# Mutating a minibinder against an LptA/OstA family protein

The target is an LptA/OstA family protein from Gammaproteobacteria.

Target sequence: VVLRQGSMQVESDEASLYQAESRAELNGDVRIRDNGALIVGDHADVQLDTGEAKVDNAEYVMHKSRIRGNALYAKRAENAIIRLKDGTYTTCEPNSNAWQLKGSNITLNPATGFGTATNV

Starting binder: PRPRFLLELRRDATERERREAARVLRDVVRDARARGYRTRVKPSRDPDAPDILRLLLIIDEAAP

Computed backbone of the complex, before any changes:
């Protein structure tokens, strides 16, 4: 199943559309792509009007910045800011695990490659 | 309640990888301080993983 919202493309094995709510629930090998960022997970909830999304058990890659990591979940905001819950962050090559940064809340800006937020 | 980050670095990391990790930590500290927070960095140990260096970054609210 393939869905598009603006510049964002979403793929999954299964999708349930809730047209009254303008949202989709995606299950199985979920992939969200937008301008050099890829987020993958096993479940996602997508607001089709705004492009806001929450991806569970997420792994991410930002190709231009060479940033990658994982999170308990990743939320993509309408402005494309990505917030990670219990996430990790590294710039190592894909086959290297030499270092990583772990944080309970990590904010990523795809345009600049990195941002941190201390939301309490 | 307090936001915190944990930097993990393998002992066998290359010098380039060590410098990248250090730069990221400095950038996080700089950003937190620019927002008015205090920061502390202290070592953290996991006896079950002795080949991993661990640094805990603690971000506190600034004094009033």
């Amino acid at each position: 199943v393939v869905l598009r919202q603006g510049s964002m493309q979403v793929e999954s094995d299964e999708a349930s559309l809730y047209q009254a709510e303008s949202r989709a629930e995606l299950n199985g090998d979920v992939r969200i792509r937008d301008n050099g960022a890829l987020i993958v997970g096993d479940h996602a909830d997508v607001q089709l009007d705004t492009g806001e999304a929450k991806v569970d058990n997420a792994e991410y890659v930002m190709h231009k910045s060479r940033i990658r990591g994982n999170a308990l979940y990743a939320k993509r905001a309408e402005n494309a800011i990505i917030r990670l819950k219990d996430g990790t962050y590294t710039t190592c090559e894909p086959n290297s695990n030499a270092w990583q940064l772990k944080g309970s809340n990590i904010t990523l800006n795809p345009a600049t490659g990195f941002g941190t937020a201390t939301n309490v | 309640p307090r936001p915190r980050f944990l930097l993990e670095l393998r002992r066998d990391a290359t010098e380039r990888e060590r410098r990248e990790a250090a730069r990221v930590l400095r950038d996080v500290v700089r950003d937190a301080r620019a927002r008015g927070y205090r920061t502390r960095v202290k070592p953290s140990r996991d006896p079950d993983a002795p080949d991993i260096l661990r640094l805990l970054l603690i971000i506190d609210e600034a004094a009033p």

The structures and binding effects here, however plausible, are all computed rather than measured.

## Arginine 4 to asparagine, valine 29 to isoleucine

Weaker or stronger: the binder with Asn4 and Ile29?

Result: Stronger, the prediction says, and this becomes the current lead. On the binder's first strand, Arg4 only grazes the target, whereas Asn4 packs against target Thr118, a contact the binder's Pro3 gives up. Position 29, in the first helix, makes no steady contact either way. Neither mutation can be credited alone.

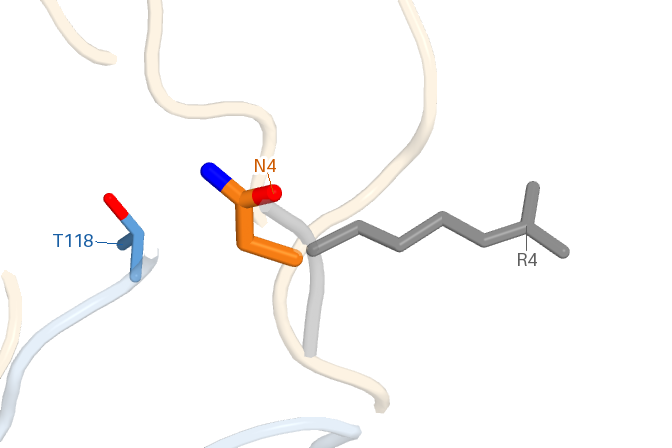
Arginine 4 to asparagine near Thr118, with the old side chain gray, the new one orange and target residues blue. The close-ups each come from a single predicted structure, whose polar contacts are dashed; a bond that most other predictions lack is treated as absent in the text.

## Asparagine 4 to serine, glutamate 8 to lysine, glutamate 20 to lysine

Thinking about these three mutations for the binder. Worth it?

Result: Probably not; predicted binding falls sharply, and no reliable complex emerges. In the current lead, Glu8 on the strand hydrogen-bonds to target Gln100 and forms a salt bridge with Lys102. Glu20 on the helix hydrogen-bonds to target Thr91 and lies against Trp99. Lysine reverses both charges, and at position 8 it may repel Lys102.

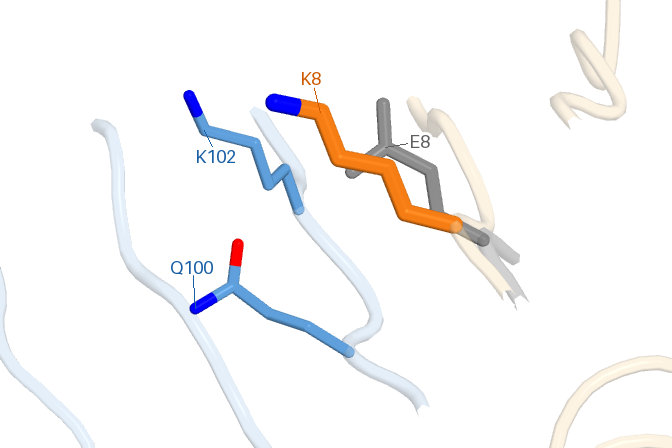
Glutamate 8 to lysine beside target Gln100 and Lys102.

## Proline 3 to asparagine, leucine 25 to arginine, arginine 45 to tyrosine

How would these mutations change the binder's engagement with the target?

Result: They strengthen predicted engagement, and all three carry forward into the current lead. The contacts offer little explanation. Asn3 brushes target Ser104, Asn105 and Thr118 where proline made no steady contact, positions 25 and 45 stay off the interface, and binder Leu6 stops packing against target Lys102.

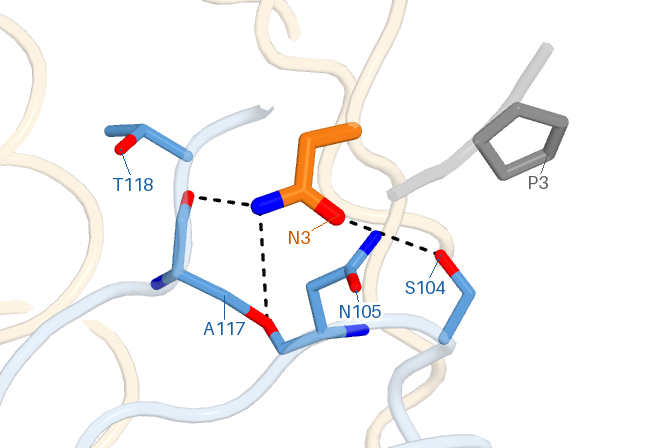
Proline 3 to asparagine near target Ser104, Asn105, Ala117 and Thr118, with the old binder overlaid on the new pose.

## Leucine 9 to valine, arginine 10 to phenylalanine, glutamate 17 to tyrosine

Weaker or stronger: the binder with Val9, Phe10 and Tyr17?

Result: Much weaker, as modelled. Val9 still meets target Trp99, and Phe10 keeps the backbone hydrogen bond to Ala98. In the helix, Tyr17 trades glutamate's hydrogen bond to target Ser96 for packing on Cys92 and Trp99. Perhaps the added aromatic surface cannot offset a lost polar contact and a shorter side chain at position 9.

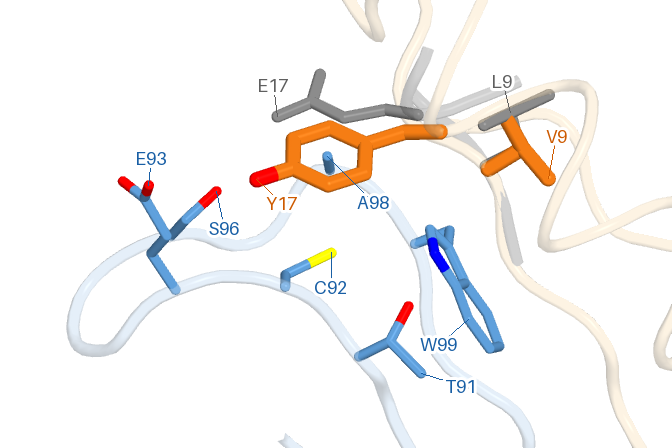
Glutamate 17 to tyrosine and leucine 9 to valine around target Cys92, Ser96, Ala98 and Trp99.

## Phenylalanine 5 to leucine, arginine 10 to lysine, glutamate 17 to alanine

Thinking about this trio for the binder. Worth it?

Result: Probably not; binding is predicted to fall. Phe5 spans target Leu101, Ile106 and Thr116, while the smaller leucine reaches Leu101 and Ala117. A broad ring may cover this largely hydrophobic patch better. Ala17 also loses the hydrogen bond to target Ser96, though Lys10 preserves the backbone bond to Ala98.

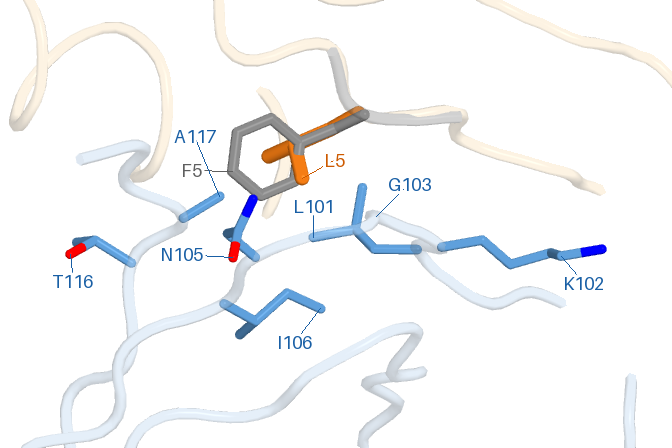
Phenylalanine 5 to leucine among target Leu101, Ile106, Thr116 and Ala117.

## Proline 1 to threonine, glutamate 8 to alanine, glutamate 20 to valine, aspartate 31 to leucine

How would these four mutations change engagement with the target?

Result: They greatly weaken predicted engagement, leaving the binder's placement uncertain. Three acidic side chains become nonpolar, so they can no longer hydrogen-bond to target Gln100 (from Glu8), Thr91 (from Glu20) or Thr116 (from Asp31). The salt bridge to Lys102 goes too. These losses likely outweigh anything at the binder's tip, where Pro1 hardly meets the target.

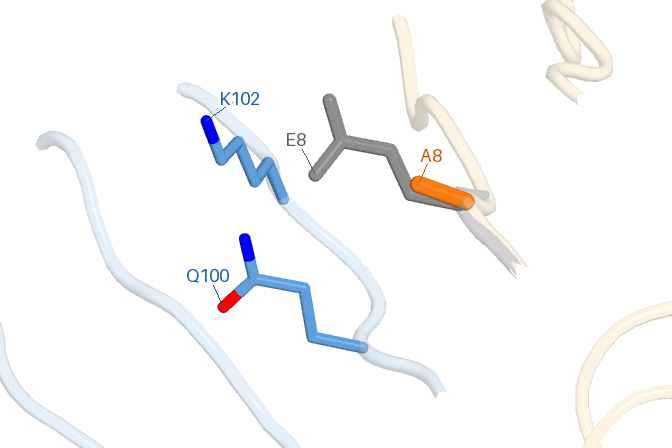
Glutamate 8 to alanine by target Gln100 and Lys102, with the variant overlaid on the earlier pose.

## Asparagine 3 to arginine, arginine 10 to leucine, aspartate 31 to threonine

Weaker or stronger: the binder with Arg3, Leu10 and Thr31?

Result: Weaker, by prediction. Arg3 adds hydrogen bonds to the backbone of target Thr118 and Asn119, and Leu10 retains arginine's contacts with Ala98. Thr31 rests on target Thr116 without aspartate's hydrogen bond. That may cost something, but the contacts do not clearly explain the decline.

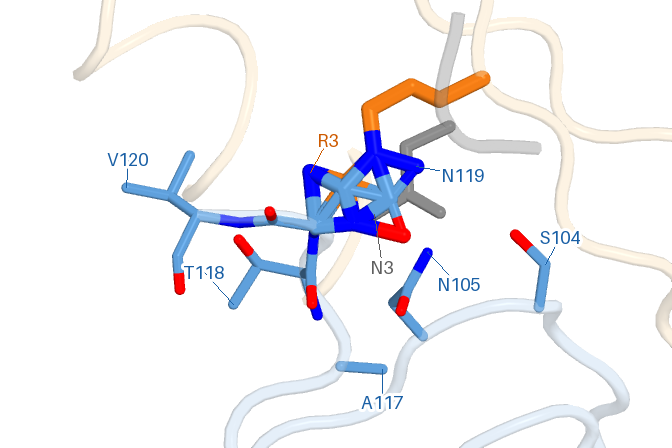
Asparagine 3 to arginine near target Thr118 and Asn119.

## Leucine 9 to valine, glutamate 20 to tyrosine

Thinking about Val9 and Tyr20 for the binder. Worth it?

Result: Probably not; a steep drop in binding is expected. Both residues still pack on target Trp99, but Tyr20 lacks glutamate's hydrogen bond to Thr91, and binder Phe5 slips off target Ile106 and Thr116. Val9 has now appeared in two large declines, hinting that the short, branched side chain fits Trp99 less well than leucine.

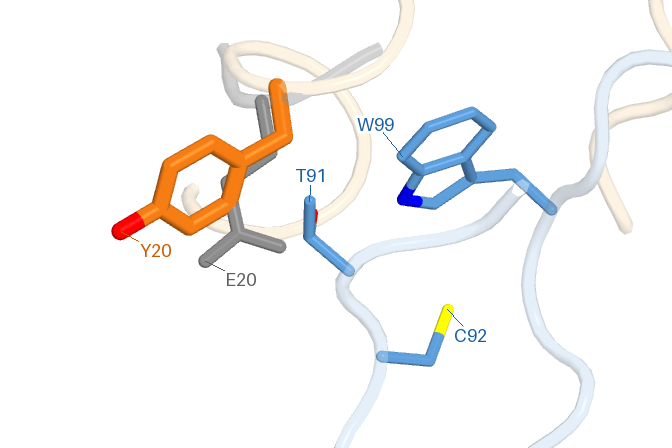
Glutamate 20 to tyrosine beside target Thr91, Cys92 and Trp99.

## Arginine 16 to glycine, glutamate 20 to proline, leucine 57 to phenylalanine

How would these mutations change the binder's hold on the target?

Result: They weaken it in the prediction. Gly16 gives up a salt bridge with target Glu93, and Pro20 keeps contact with Trp99 but loses the bond to Thr91. Glycine and proline also tend to destabilize helices. On the binder's third strand, Phe57 loses leucine's faint touch on target Leu101.

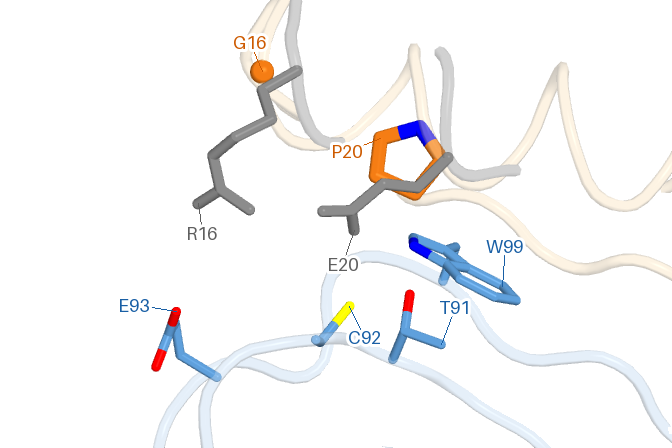
Glutamate 20 to proline and arginine 16 to glycine near target Thr91, Glu93 and Trp99.

## Leucine 9 to alanine, glutamate 20 to lysine, alanine 32 to serine, arginine 35 to serine

Weaker or stronger: the binder with Ala9, Lys20, Ser32 and Ser35?

Result: Far weaker in the model, with no dependable binding position. Ala32 and Arg35 only skim target Thr116 in the current lead. The likelier trouble is at target Trp99, where one binder partner, Leu9, shrinks to a methyl group and another, Glu20, reverses charge.

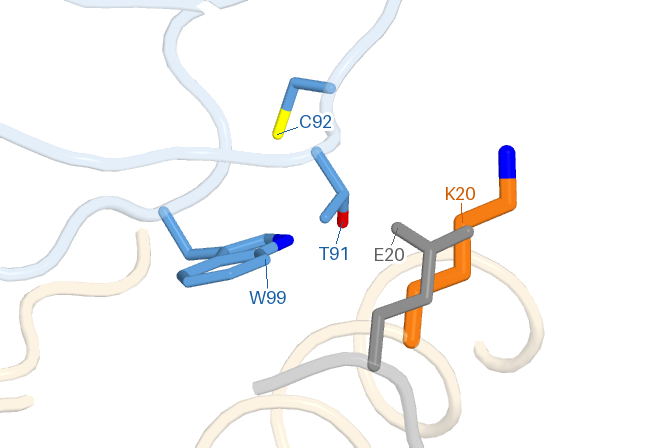
Glutamate 20 to lysine near target Thr91, Cys92 and Trp99.

## Glutamate 20 to lysine, valine 28 to proline

Thinking about this pair for the binder. Worth it?

Result: Probably not; predicted binding plunges, and the docking is uncertain. Val28 packs on target Phe114 and Thr116, and proline could kink the helix there. Lysine, meanwhile, cannot accept a hydrogen bond from target Thr91 as Glu20 can. Either could be responsible.

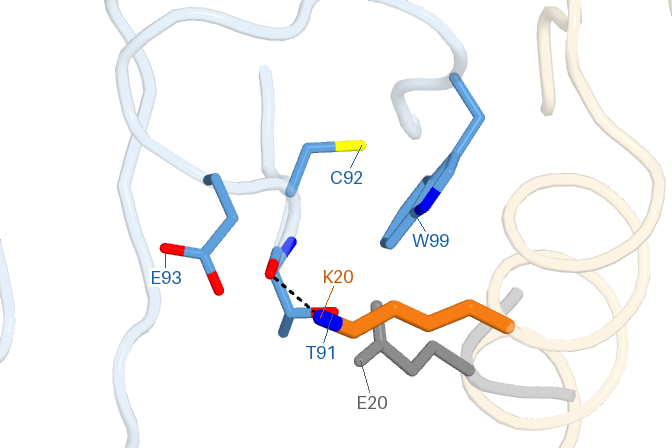
Glutamate 20 to lysine with target Thr91, Cys92, Glu93 and Trp99.

## Glutamate 8 to arginine, arginine 10 to phenylalanine, glutamate 17 to tryptophan, valine 24 to leucine

How would this set change engagement with the target?

Result: It weakens predicted engagement severely, and no convincing complex forms. Arg8 replaces the salt-bridge partner of target Lys102 with a like charge. Larger side chains may also crowd the helix face, where Glu17 meets target Ser96 and Ala98, and Val24 fits against Tyr89 and Trp99.

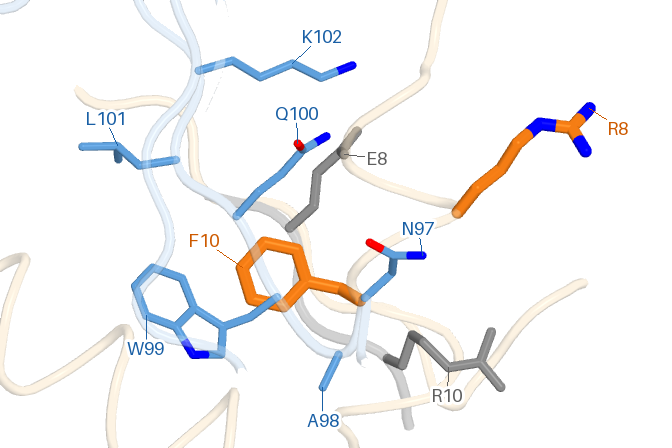
Glutamate 8 to arginine and arginine 10 to phenylalanine along target Asn97 to Lys102, with the variant overlaid on the earlier pose.

## Proline 1 to asparagine, asparagine 4 to proline, glutamate 17 to histidine

Weaker or stronger: the binder with Asn1, Pro4 and His17?

Result: Neither; predicted binding is about the same, and the current lead stays. Positions 1 and 4 remain marginal contacts. His17 drops the hydrogen bond to target Ser96 but makes one to Glu93 and packs on Cys92, Ala98 and Trp99. One polar contact may be standing in for another.

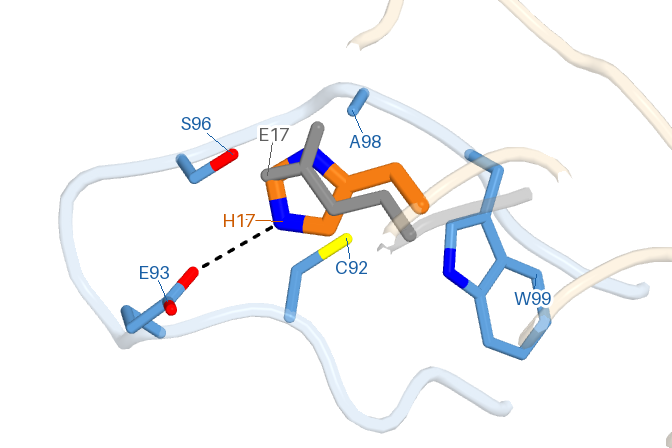
Glutamate 17 to histidine among target Cys92, Glu93, Ser96, Ala98 and Trp99.

## Asparagine 4 to arginine, threonine 14 to serine, alanine 49 to glutamate, leucine 57 to isoleucine

Thinking about these four for the binder. Worth it?

Result: Probably, yes. A gain in binding is predicted, and this design becomes the current lead. Arg4, the starting residue restored, touches the target as lightly as Asn4 does. Ile57 and the loop residues Ser14 and Glu49 make no steady contact. Binder Phe5 gains packing on target Ala117, so the benefit may be indirect, but its source is unclear.

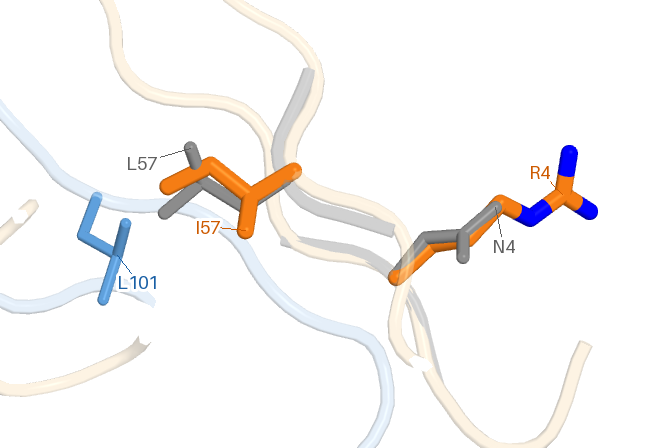
Asparagine 4 to arginine and leucine 57 to isoleucine, with target Leu101.

## Aspartate 27 to arginine, alanine 62 to proline

How would these two mutations change engagement with the target?

Result: They leave predicted engagement essentially unchanged and are not kept. Arg27 packs on target Phe114 just as aspartate does, suggesting that this helix contact depends little on charge. Binder Val28 picks up packing on target Phe114 and Thr116, and position 62 stays off the interface.

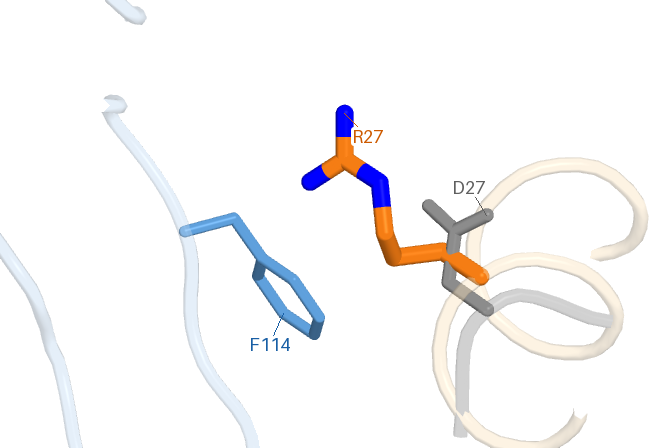
Aspartate 27 to arginine against target Phe114.

## Asparagine 3 to serine, leucine 6 to asparagine, leucine 9 to tryptophan

Weaker or stronger: the binder with Ser3, Asn6 and Trp9?

Result: Weaker, the model says. In the current lead, Asn3 hydrogen-bonds to the backbone of target Asn105, a bond the shorter serine misses. Asn6 keeps the backbone pairing with target Lys102 but loses leucine's packing. Trp9 adds bulk on target Trp99 without finding new partners, and binder Phe5 loses target Ile106.

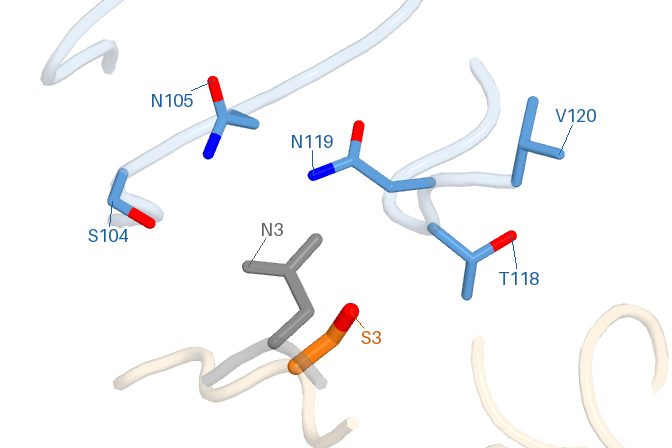
Asparagine 3 to serine near target Asn105 and Asn119.

## Leucine 9 to proline, glutamate 17 to histidine, glutamate 20 to glutamine, alanine 21 to tryptophan

Thinking about this combination for the binder. Worth it?

Result: Probably not; computed binding falls a long way, with no trustworthy pose. Leu9, Glu20 and Ala21 all pack on target Trp99 in the current lead. Proline may distort the strand, tryptophan may overfill alanine's small space, and glutamine removes a charge. His17, tolerated earlier, is a less likely cause.

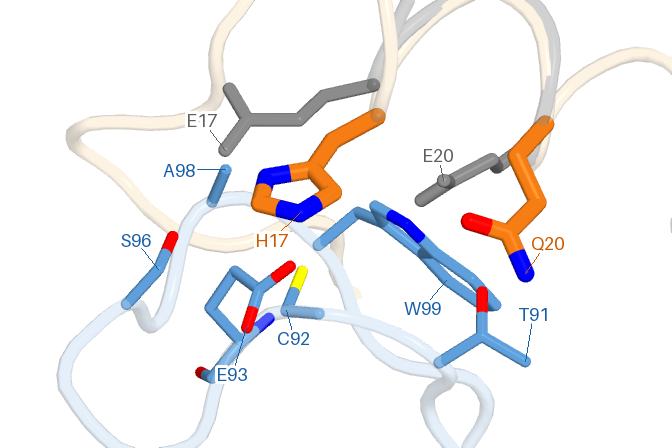
Glutamate 17 to histidine and glutamate 20 to glutamine near target Thr91, Ser96 and Trp99, with the variant overlaid on the earlier pose.

## Asparagine 3 to aspartate, leucine 6 to tyrosine, glutamate 8 to histidine

How would these strand mutations change engagement with the target?

Result: They weaken predicted engagement. The backbone bonds to target Gln100 and Lys102 survive, but His8 makes neither the side-chain bond to Gln100 nor the salt bridge. Tyr6 no longer packs on Lys102, and Asp3 loses the bond to target Asn105, perhaps because it lacks asparagine's donor group.

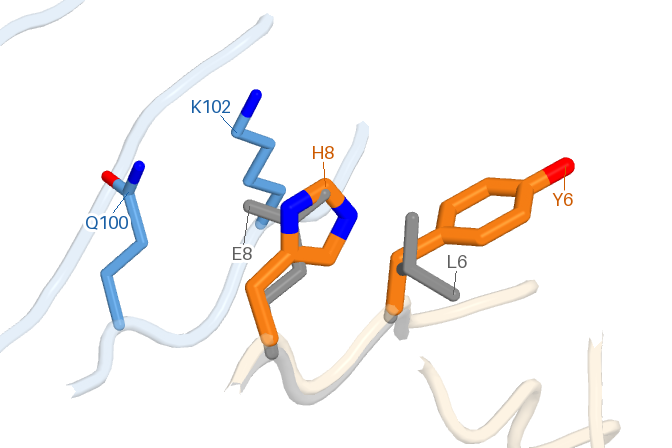
Glutamate 8 to histidine and leucine 6 to tyrosine beside target Gln100 and Lys102.

## Arginine 2 to tryptophan, asparagine 3 to phenylalanine, leucine 6 to phenylalanine, glutamate 8 to lysine

Weaker or stronger: the binder with Trp2, Phe3, Phe6 and Lys8?

Result: Much weaker, by prediction. Trp2 makes no steady contact, and Phe3 swaps the bond to target Asn105 for packing on Thr118 and Asn119. The strands still pair, but neither Phe6 nor Lys8 packs on target Lys102, and the salt bridge is gone. Backbone pairing alone appears insufficient.

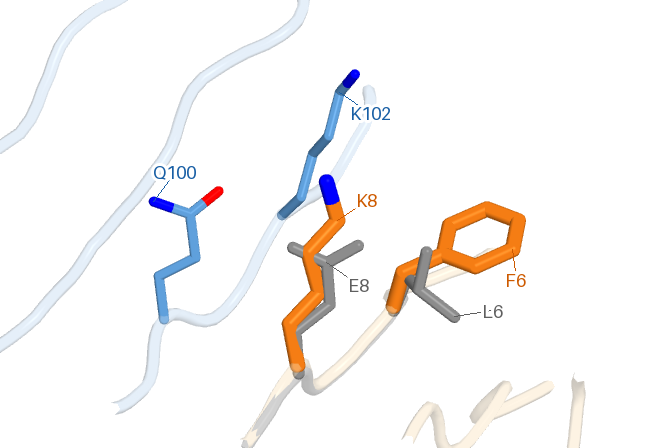
Glutamate 8 to lysine and leucine 6 to phenylalanine beside target Gln100 and Lys102.

## What the predictions favor

The best design overall is the one that introduces Ser14, Glu49 and Ile57 and restores Arg4, while inheriting Asn3, Arg25, Ile29 and Tyr45. Its interface is modelled with confidence, and it is predicted to bind far better than the starting binder. Of its seven mutations, only Asn3 makes a steady target contact, so the contacts leave much of the gain unexplained.

Final binder: PRNRFLLELRRDASERERREAARVRRDVIRDARARGYRTRVKPSYDPDEPDILRLLIIIDEAAP

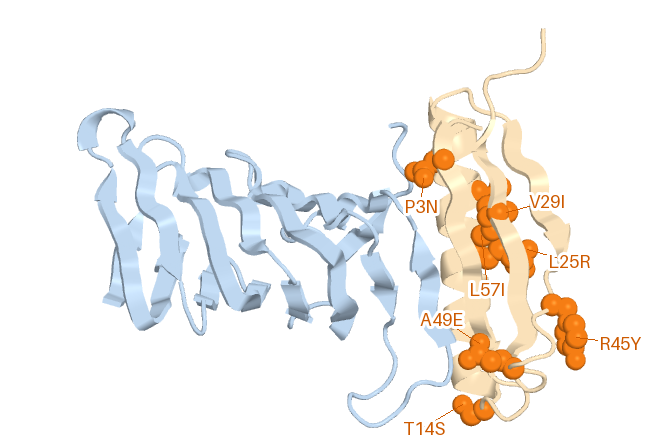
The final complex, with the target pale blue, the binder pale orange and side chains that differ from the start as orange spheres.

The predictions favor a binder strand whose backbone at positions 6, 8 and 10 pairs with target Lys102, Gln100 and Ala98. Along it, they favor glutamate at 8 for Gln100 and Lys102, leucine at 6, and asparagine at 3 for the backbone of Asn105. Hydrophobic binder side chains cover the neighboring surface: Phe5 on target Leu101, Ile106 and Ala117, and Leu7, Leu9, Ala21 and Val24 around target Trp99.

On the binder's helix, they favor glutamate at 20, hydrogen-bonding to target Thr91 and Trp99, and a polar partner at 17, either glutamate or histidine. Position 27 accepts either charge against target Phe114, and Asp31 rests on target Thr116.

The things to avoid are positive charge facing target Lys102, proline in the middle of the binding strand or helix, and extra bulk around target Trp99. Every design that replaces binder Glu8, Leu9 or Glu20 is predicted to bind worse. Since those mutations always come with others, the case for keeping each rests on a repeated pattern rather than an isolated test.